# Mutating a nanobody against a Dreissena RING-type E3 ligase

A glutamate sits in a short loop of the target, just after an isoleucine, a cysteine and a lysine, with helices completing the site. The target is a RING-type E3 ubiquitin transferase from the mussel Dreissena polymorpha, possibly just one domain of it.

Target sequence: MSASTSRQDLCPICKEEIEISKNNWVAIQWKGVKGINEASVKRKDNLVIEAGTKVHKKCRQHYTNDKSIKSYVEKQSCSSVQKRTTRQSS

Starting nanobody: QVQLVESGGGLVQTGGSLRLSCAASGRSLIDYRIGWFRQAPGKEREFVSSINVLLGSTFYANSVKGRFTISRDNAKNTVYLQMNSLKAEDTAVYYCAARDPYGAGPGRPEAYDYWGQGTQVTVSS

All structures and binding outcomes here come from computer prediction, and none has been measured. Residues are numbered sequentially along each chain, not by an antibody scheme. Every mutation is in the nanobody, and each mutant is built on the best design so far and compared with it.

## Y102N/A104L

What does Y102N/A104L do in CDR3? Predicted affinity is lower, so the starting design stays. Neither nanobody can be placed reliably on the target, leaving no contacts to explain the difference.

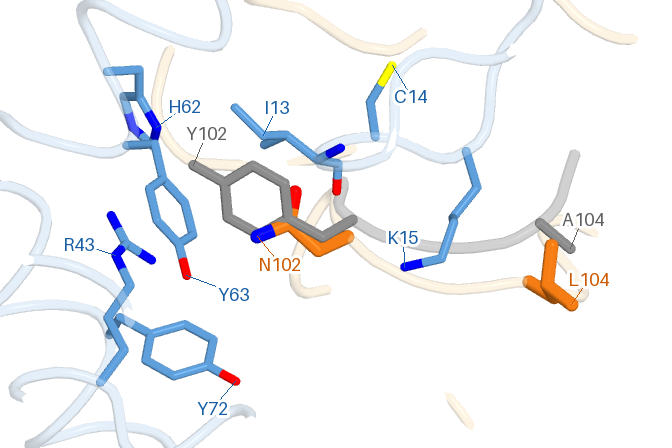
Y102N/A104L near target I13, H62 and Y63, with old side chains gray, new ones orange and target residues blue. Dashes in these pictures mark polar contacts in a single prediction; the text goes by what most predictions agree on, which may be fewer bonds.

## R27Y/P101V

How does R27Y/P101V, in CDR1 and CDR3, compare? It is a better predicted binder and becomes the best design so far. A credible pose appears, with Y27 grazing target S71 and E74, and V101 grazing target H62. Such light contacts explain little, although removing a proline may let CDR3 settle differently.

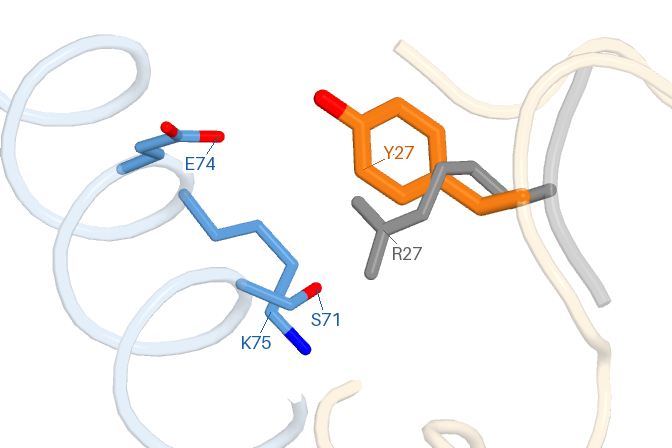
R27Y beside target S71, E74 and K75.

## Y32L/D100V

What follows from Y32L/D100V, in CDR1 and CDR3? Predicted affinity is lower, and the pair is dropped. Y32 lay against target K75, while D100 formed a salt bridge with that lysine and rested on target Y72. Neither replacement keeps a lasting contact, and the pose shifts. The lysine plausibly prefers a ring along its stem and an acid at its tip to small aliphatic groups.

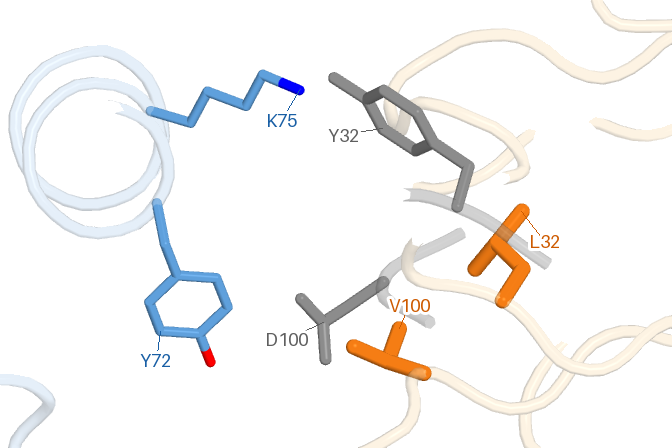
Y32L/D100V near target Y72 and K75.

## F59Y/Y102E

Where does F59Y/Y102E, in CDR2 and CDR3, leave the design? The mutant is a poorer predicted binder and is set aside. Y59 hydrogen-bonds to target E16, where F59 simply packed. But Y102 had nestled against target I13, C14, H62 and Y63, with hydrogen bonds to H62 and the Y63 backbone. E102 only brushes the surface and the pose moves, suggesting that this largely nonpolar patch suits a charge badly.

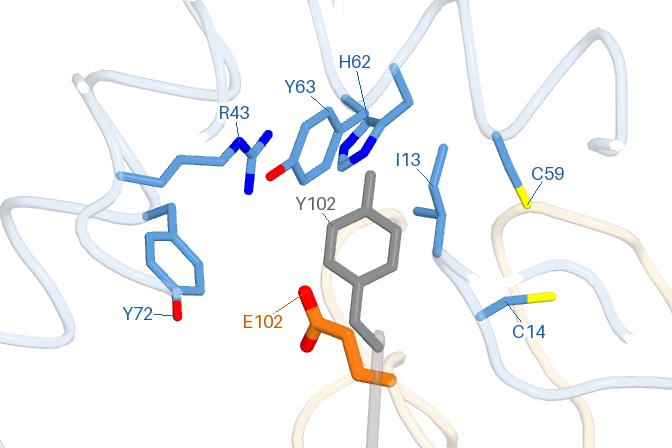
Y102E near target I13, C14, H62 and Y63.

## Y102R/Y114D

And Y102R/Y114D, both in CDR3? Predicted affinity is lower, so neither mutation is kept. R102 leaves the tyrosine's patch for a salt bridge with target D45, apparently a poor trade. D114, like Y114, only skims target K75.

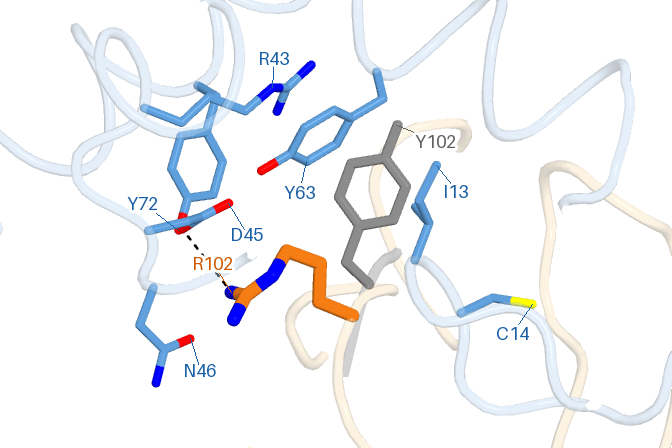
Y102R with target I13, D45 and Y63.

## Y32F/Y102T

What comes of Y32F/Y102T, in CDR1 and CDR3? This is a better predicted binder, and both mutations are carried forward. F32 still lies against target K75, so that contact needs no hydroxyl. T102 gives up the tyrosine's hydrogen bonds but keeps its packing on target I13 and Y63. The binder's G103 gains a backbone-to-backbone hydrogen bond with target I13, and its L55 reaches target K58. The smaller threonine may let the loop sit closer, though either mutation could be responsible.

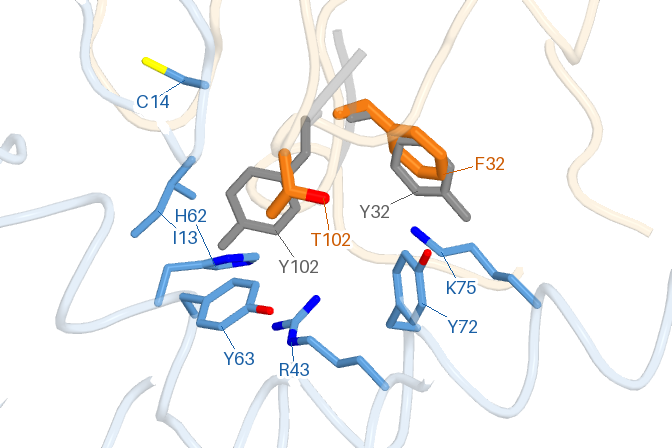
Y32F/Y102T with target I13, Y63 and K75.

## Y27E/R33K

How does CDR1 take Y27E/R33K? Predicted affinity is lower, and the mutant is discarded. Y27 had come to rest on target K75, which E27 hardly reaches despite its opposite charge. K33 keeps the arginine's salt bridge to target E16 and adds a hydrogen bond to the target's C14 backbone. The lost ring seems the likelier cost, and binder L55 also leaves target K58.

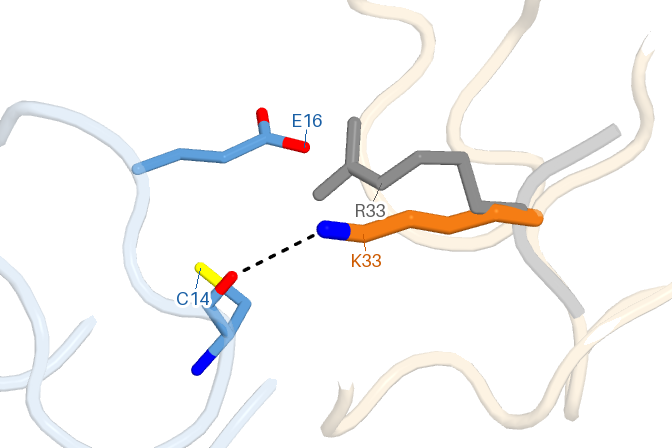
R33K beside target C14 and E16.

## N52S/L54P

What happens to the design with N52S/L54P in CDR2? It becomes a far poorer predicted binder, with no dependable pose, and the pair is rejected. N52 had hydrogen-bonded to target E16, and L54 had lain across target K58, C59 and H62. Serine has less reach, while proline removes the leucine's bulk and constrains the backbone, so either could disrupt the loop.

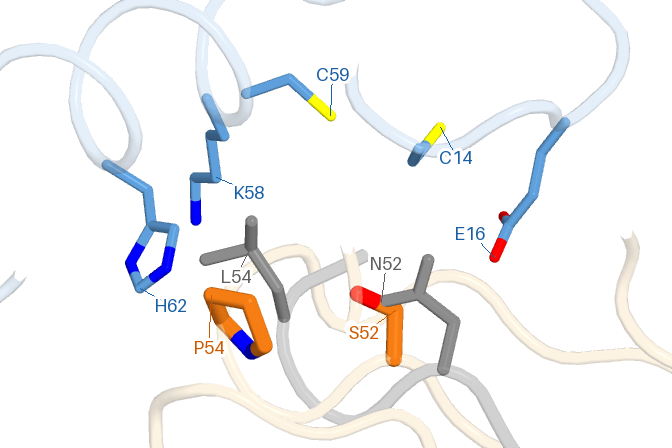
N52S/L54P near target E16, K58, C59 and H62.

## Y27T/V101L

What is the effect of Y27T/V101L, in CDR1 and CDR3? Predicted affinity is much lower, and neither mutation stays. The nanobody can no longer be placed with confidence. Threonine removes the ring that rested on target K75, and leucine may crowd a spot where V101 only brushed target C14 and H62.

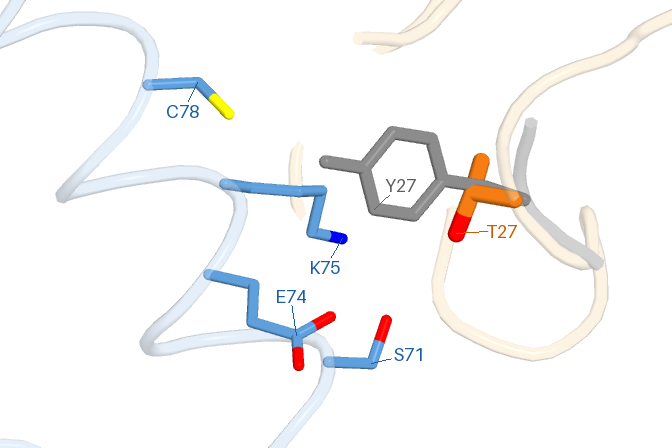
Y27T near target S71, E74 and K75, with the mutant laid onto the earlier design's pose.

## R33K/P106R/R108N

How does R33K/P106R/R108N, spanning CDR1 and CDR3, fare? It is a much better predicted binder and takes over as the best design so far. K33 retains the salt bridge to target E16, now packs against it too, and hydrogen-bonds to the target's C14 backbone.

Positions 106 and 108 make no lasting contact before or after, but may reshape CDR3. The backbone of binder T102 gains a hydrogen bond to target K15, while the binder loses G103's bond to target I13 and D100's salt bridge to target K75. The gain cannot be assigned to any one mutation.

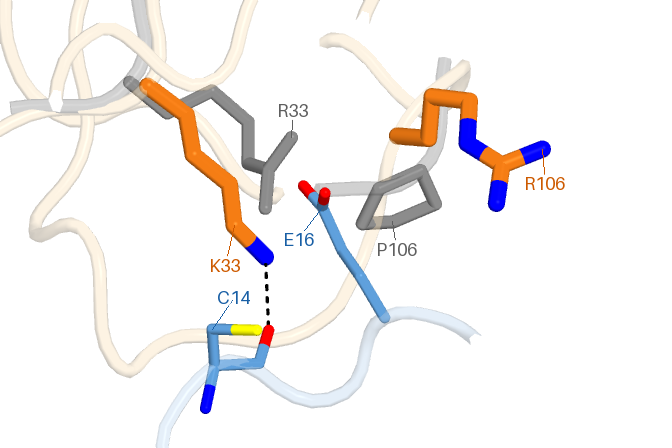
R33K and P106R with target C14 and E16.

## N52L/L54P

What does N52L/L54P do in CDR2? Predicted affinity is far lower, no reliable pose remains, and the pair is dropped. Leucine cannot replace the hydrogen bond from N52 to target E16, and L54 is again taken off the target's helix. Both CDR2 mutants with L54P fare badly, which casts suspicion on the proline without clearing either change at 52.

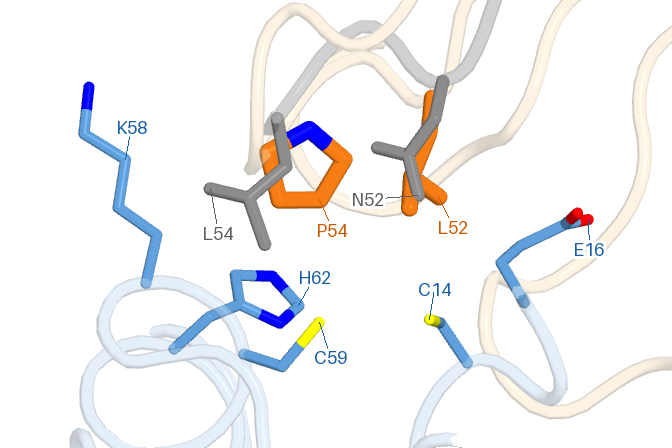
N52L/L54P near target E16, K58, C59 and H62.

## L55D/V101I

What about L55D/V101I, in CDR2 and CDR3? The result is a much poorer predicted binder with an uncertain pose, and it is not kept. L55 had packed against target H56 and C59, where an aspartate would probably be costly to bury. V101 lightly touched target I13, C14 and H62, and may again have had no room to grow.

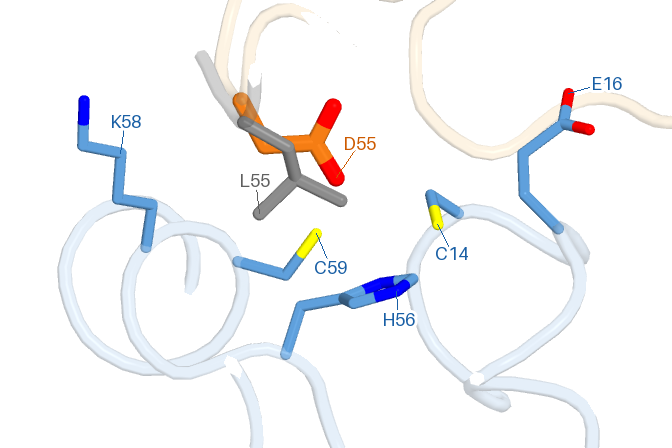
L55D near target H56, K58 and C59.

## L29I/R99L

How does L29I/R99L, in CDR1 and CDR3, turn out? Predicted affinity is higher, making this the best design so far. Neither position holds a steady target contact before or after, so any effect is probably indirect, through loop shape. Elsewhere, binder R106 gains a salt bridge to target E16, and the binder's R72 no longer sits near the like-charged target K58. Binder Q1 loses its packing on target C78.

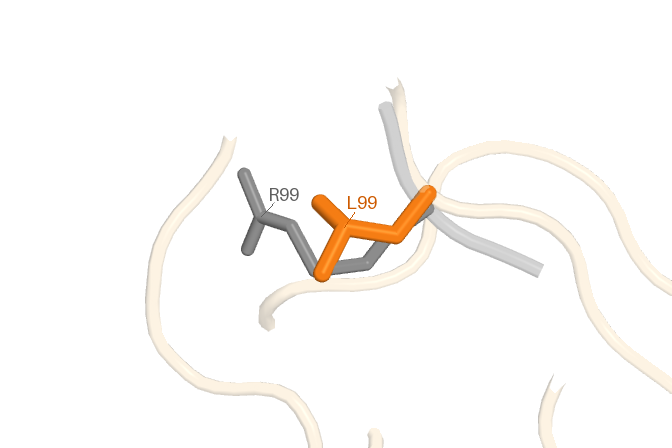
R99L, with no target residue close enough to be drawn.

## D100F/T102Y

What does D100F/T102Y bring to CDR3? It gives a far poorer predicted binder and is abandoned. Locally the contacts grow: F100 adds target K75 to the packing on target Y72, and Y102 adds target R43 and H62. Yet binder Y27 loses target S71 and E74, R106 loses target E16, and the binder's R72 again nears target K58. The two rings may fit at the expense of the wider interface.

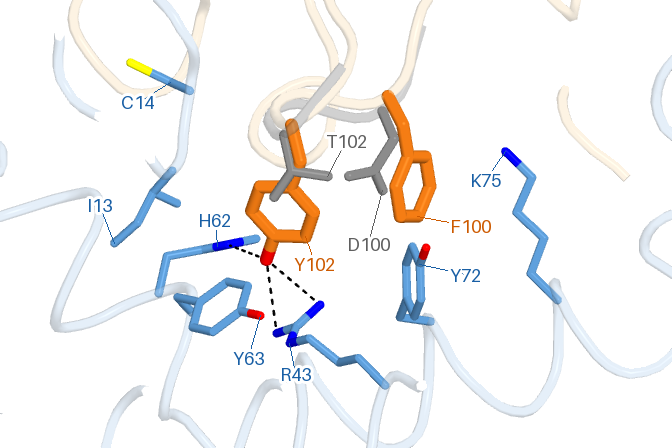
D100F/T102Y with target R43, H62, Y72 and K75.

## K33R/T102F

Where does K33R/T102F, in CDR1 and CDR3, lead? Predicted affinity is lower, so K33 and T102 remain. R33 keeps the salt bridge to target E16 but not the bond to the target's C14 backbone. F102 spreads onto target C14, C59 and H62, while binder Y27, A104 and R106 lose contacts with target S71, K15 and E16, respectively. Once more, a ring at 102 accompanies losses elsewhere.

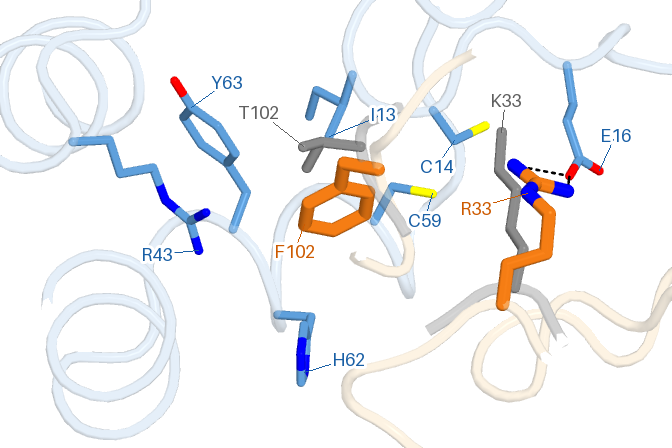
K33R/T102F with target C14, E16, H62 and Y63.

## Y27F/D31Q/Y114T

What results from Y27F/D31Q/Y114T, in CDR1 and CDR3? The mutant is a poorer predicted binder and is left behind. Y27 had packed on target S71 and K75 and hydrogen-bonded to target E74, whereas F27, lacking the hydroxyl, holds no steady contact. Q31 merely rests on target H62, losing the aspartate's hydrogen bond to it and salt bridge to target K75. T114 gains a hydrogen bond to that lysine, which apparently does not compensate.

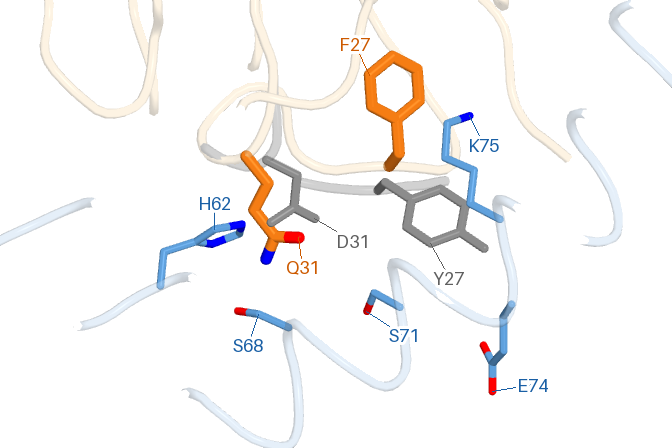
Y27F/D31Q with target H62, S71, E74 and K75.

## What does this target want from a binder?

The best design overall carries R27Y/L29I/Y32F/R33K/R99L/P101V/Y102T/P106R/R108N. Its predicted affinity is far higher than the starting nanobody's, and its interface is modelled with confidence.

Final nanobody: QVQLVESGGGLVQTGGSLRLSCAASGYSIIDFKIGWFRQAPGKEREFVSSINVLLGSTFYANSVKGRFTISRDNAKNTVYLQMNSLKAEDTAVYYCAALDVTGAGRGNPEAYDYWGQGTQVTVSS

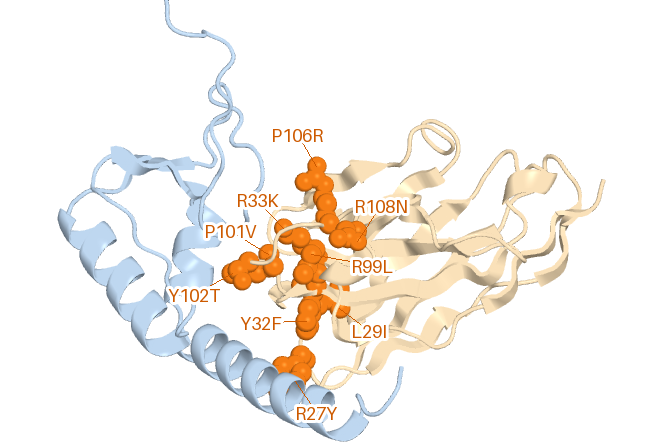
The whole final complex, with the target pale blue, the binder pale orange and side chains that differ from the start as orange spheres.

The predictions favor surrounding target E16 with positive charges and hydrogen-bond donors. Binder K33 and R106 supply salt bridges, N52 and S57 supply hydrogen bonds, and F59 packs alongside.

On the target's H56, K58, C59 and H62, they favor the nonpolar leucines at binder positions 54 and 55. Around target K75, they favor aromatic rings at 27 and 32 and an acid at 31, with the Y27 hydroxyl reaching target E74. In CDR3, they favor D100 against target Y72, valine at 101 and a compact threonine at 102 against target I13 and Y63.

Every mutant changes several residues, so the cautions are inferences. The predictions argue against proline at binder position 54, an acid at 55, larger side chains at 101, charge or a return to rings at 102, and replacing Y27. Extra contacts at one position are no gain when the rest of the modelled interface loosens.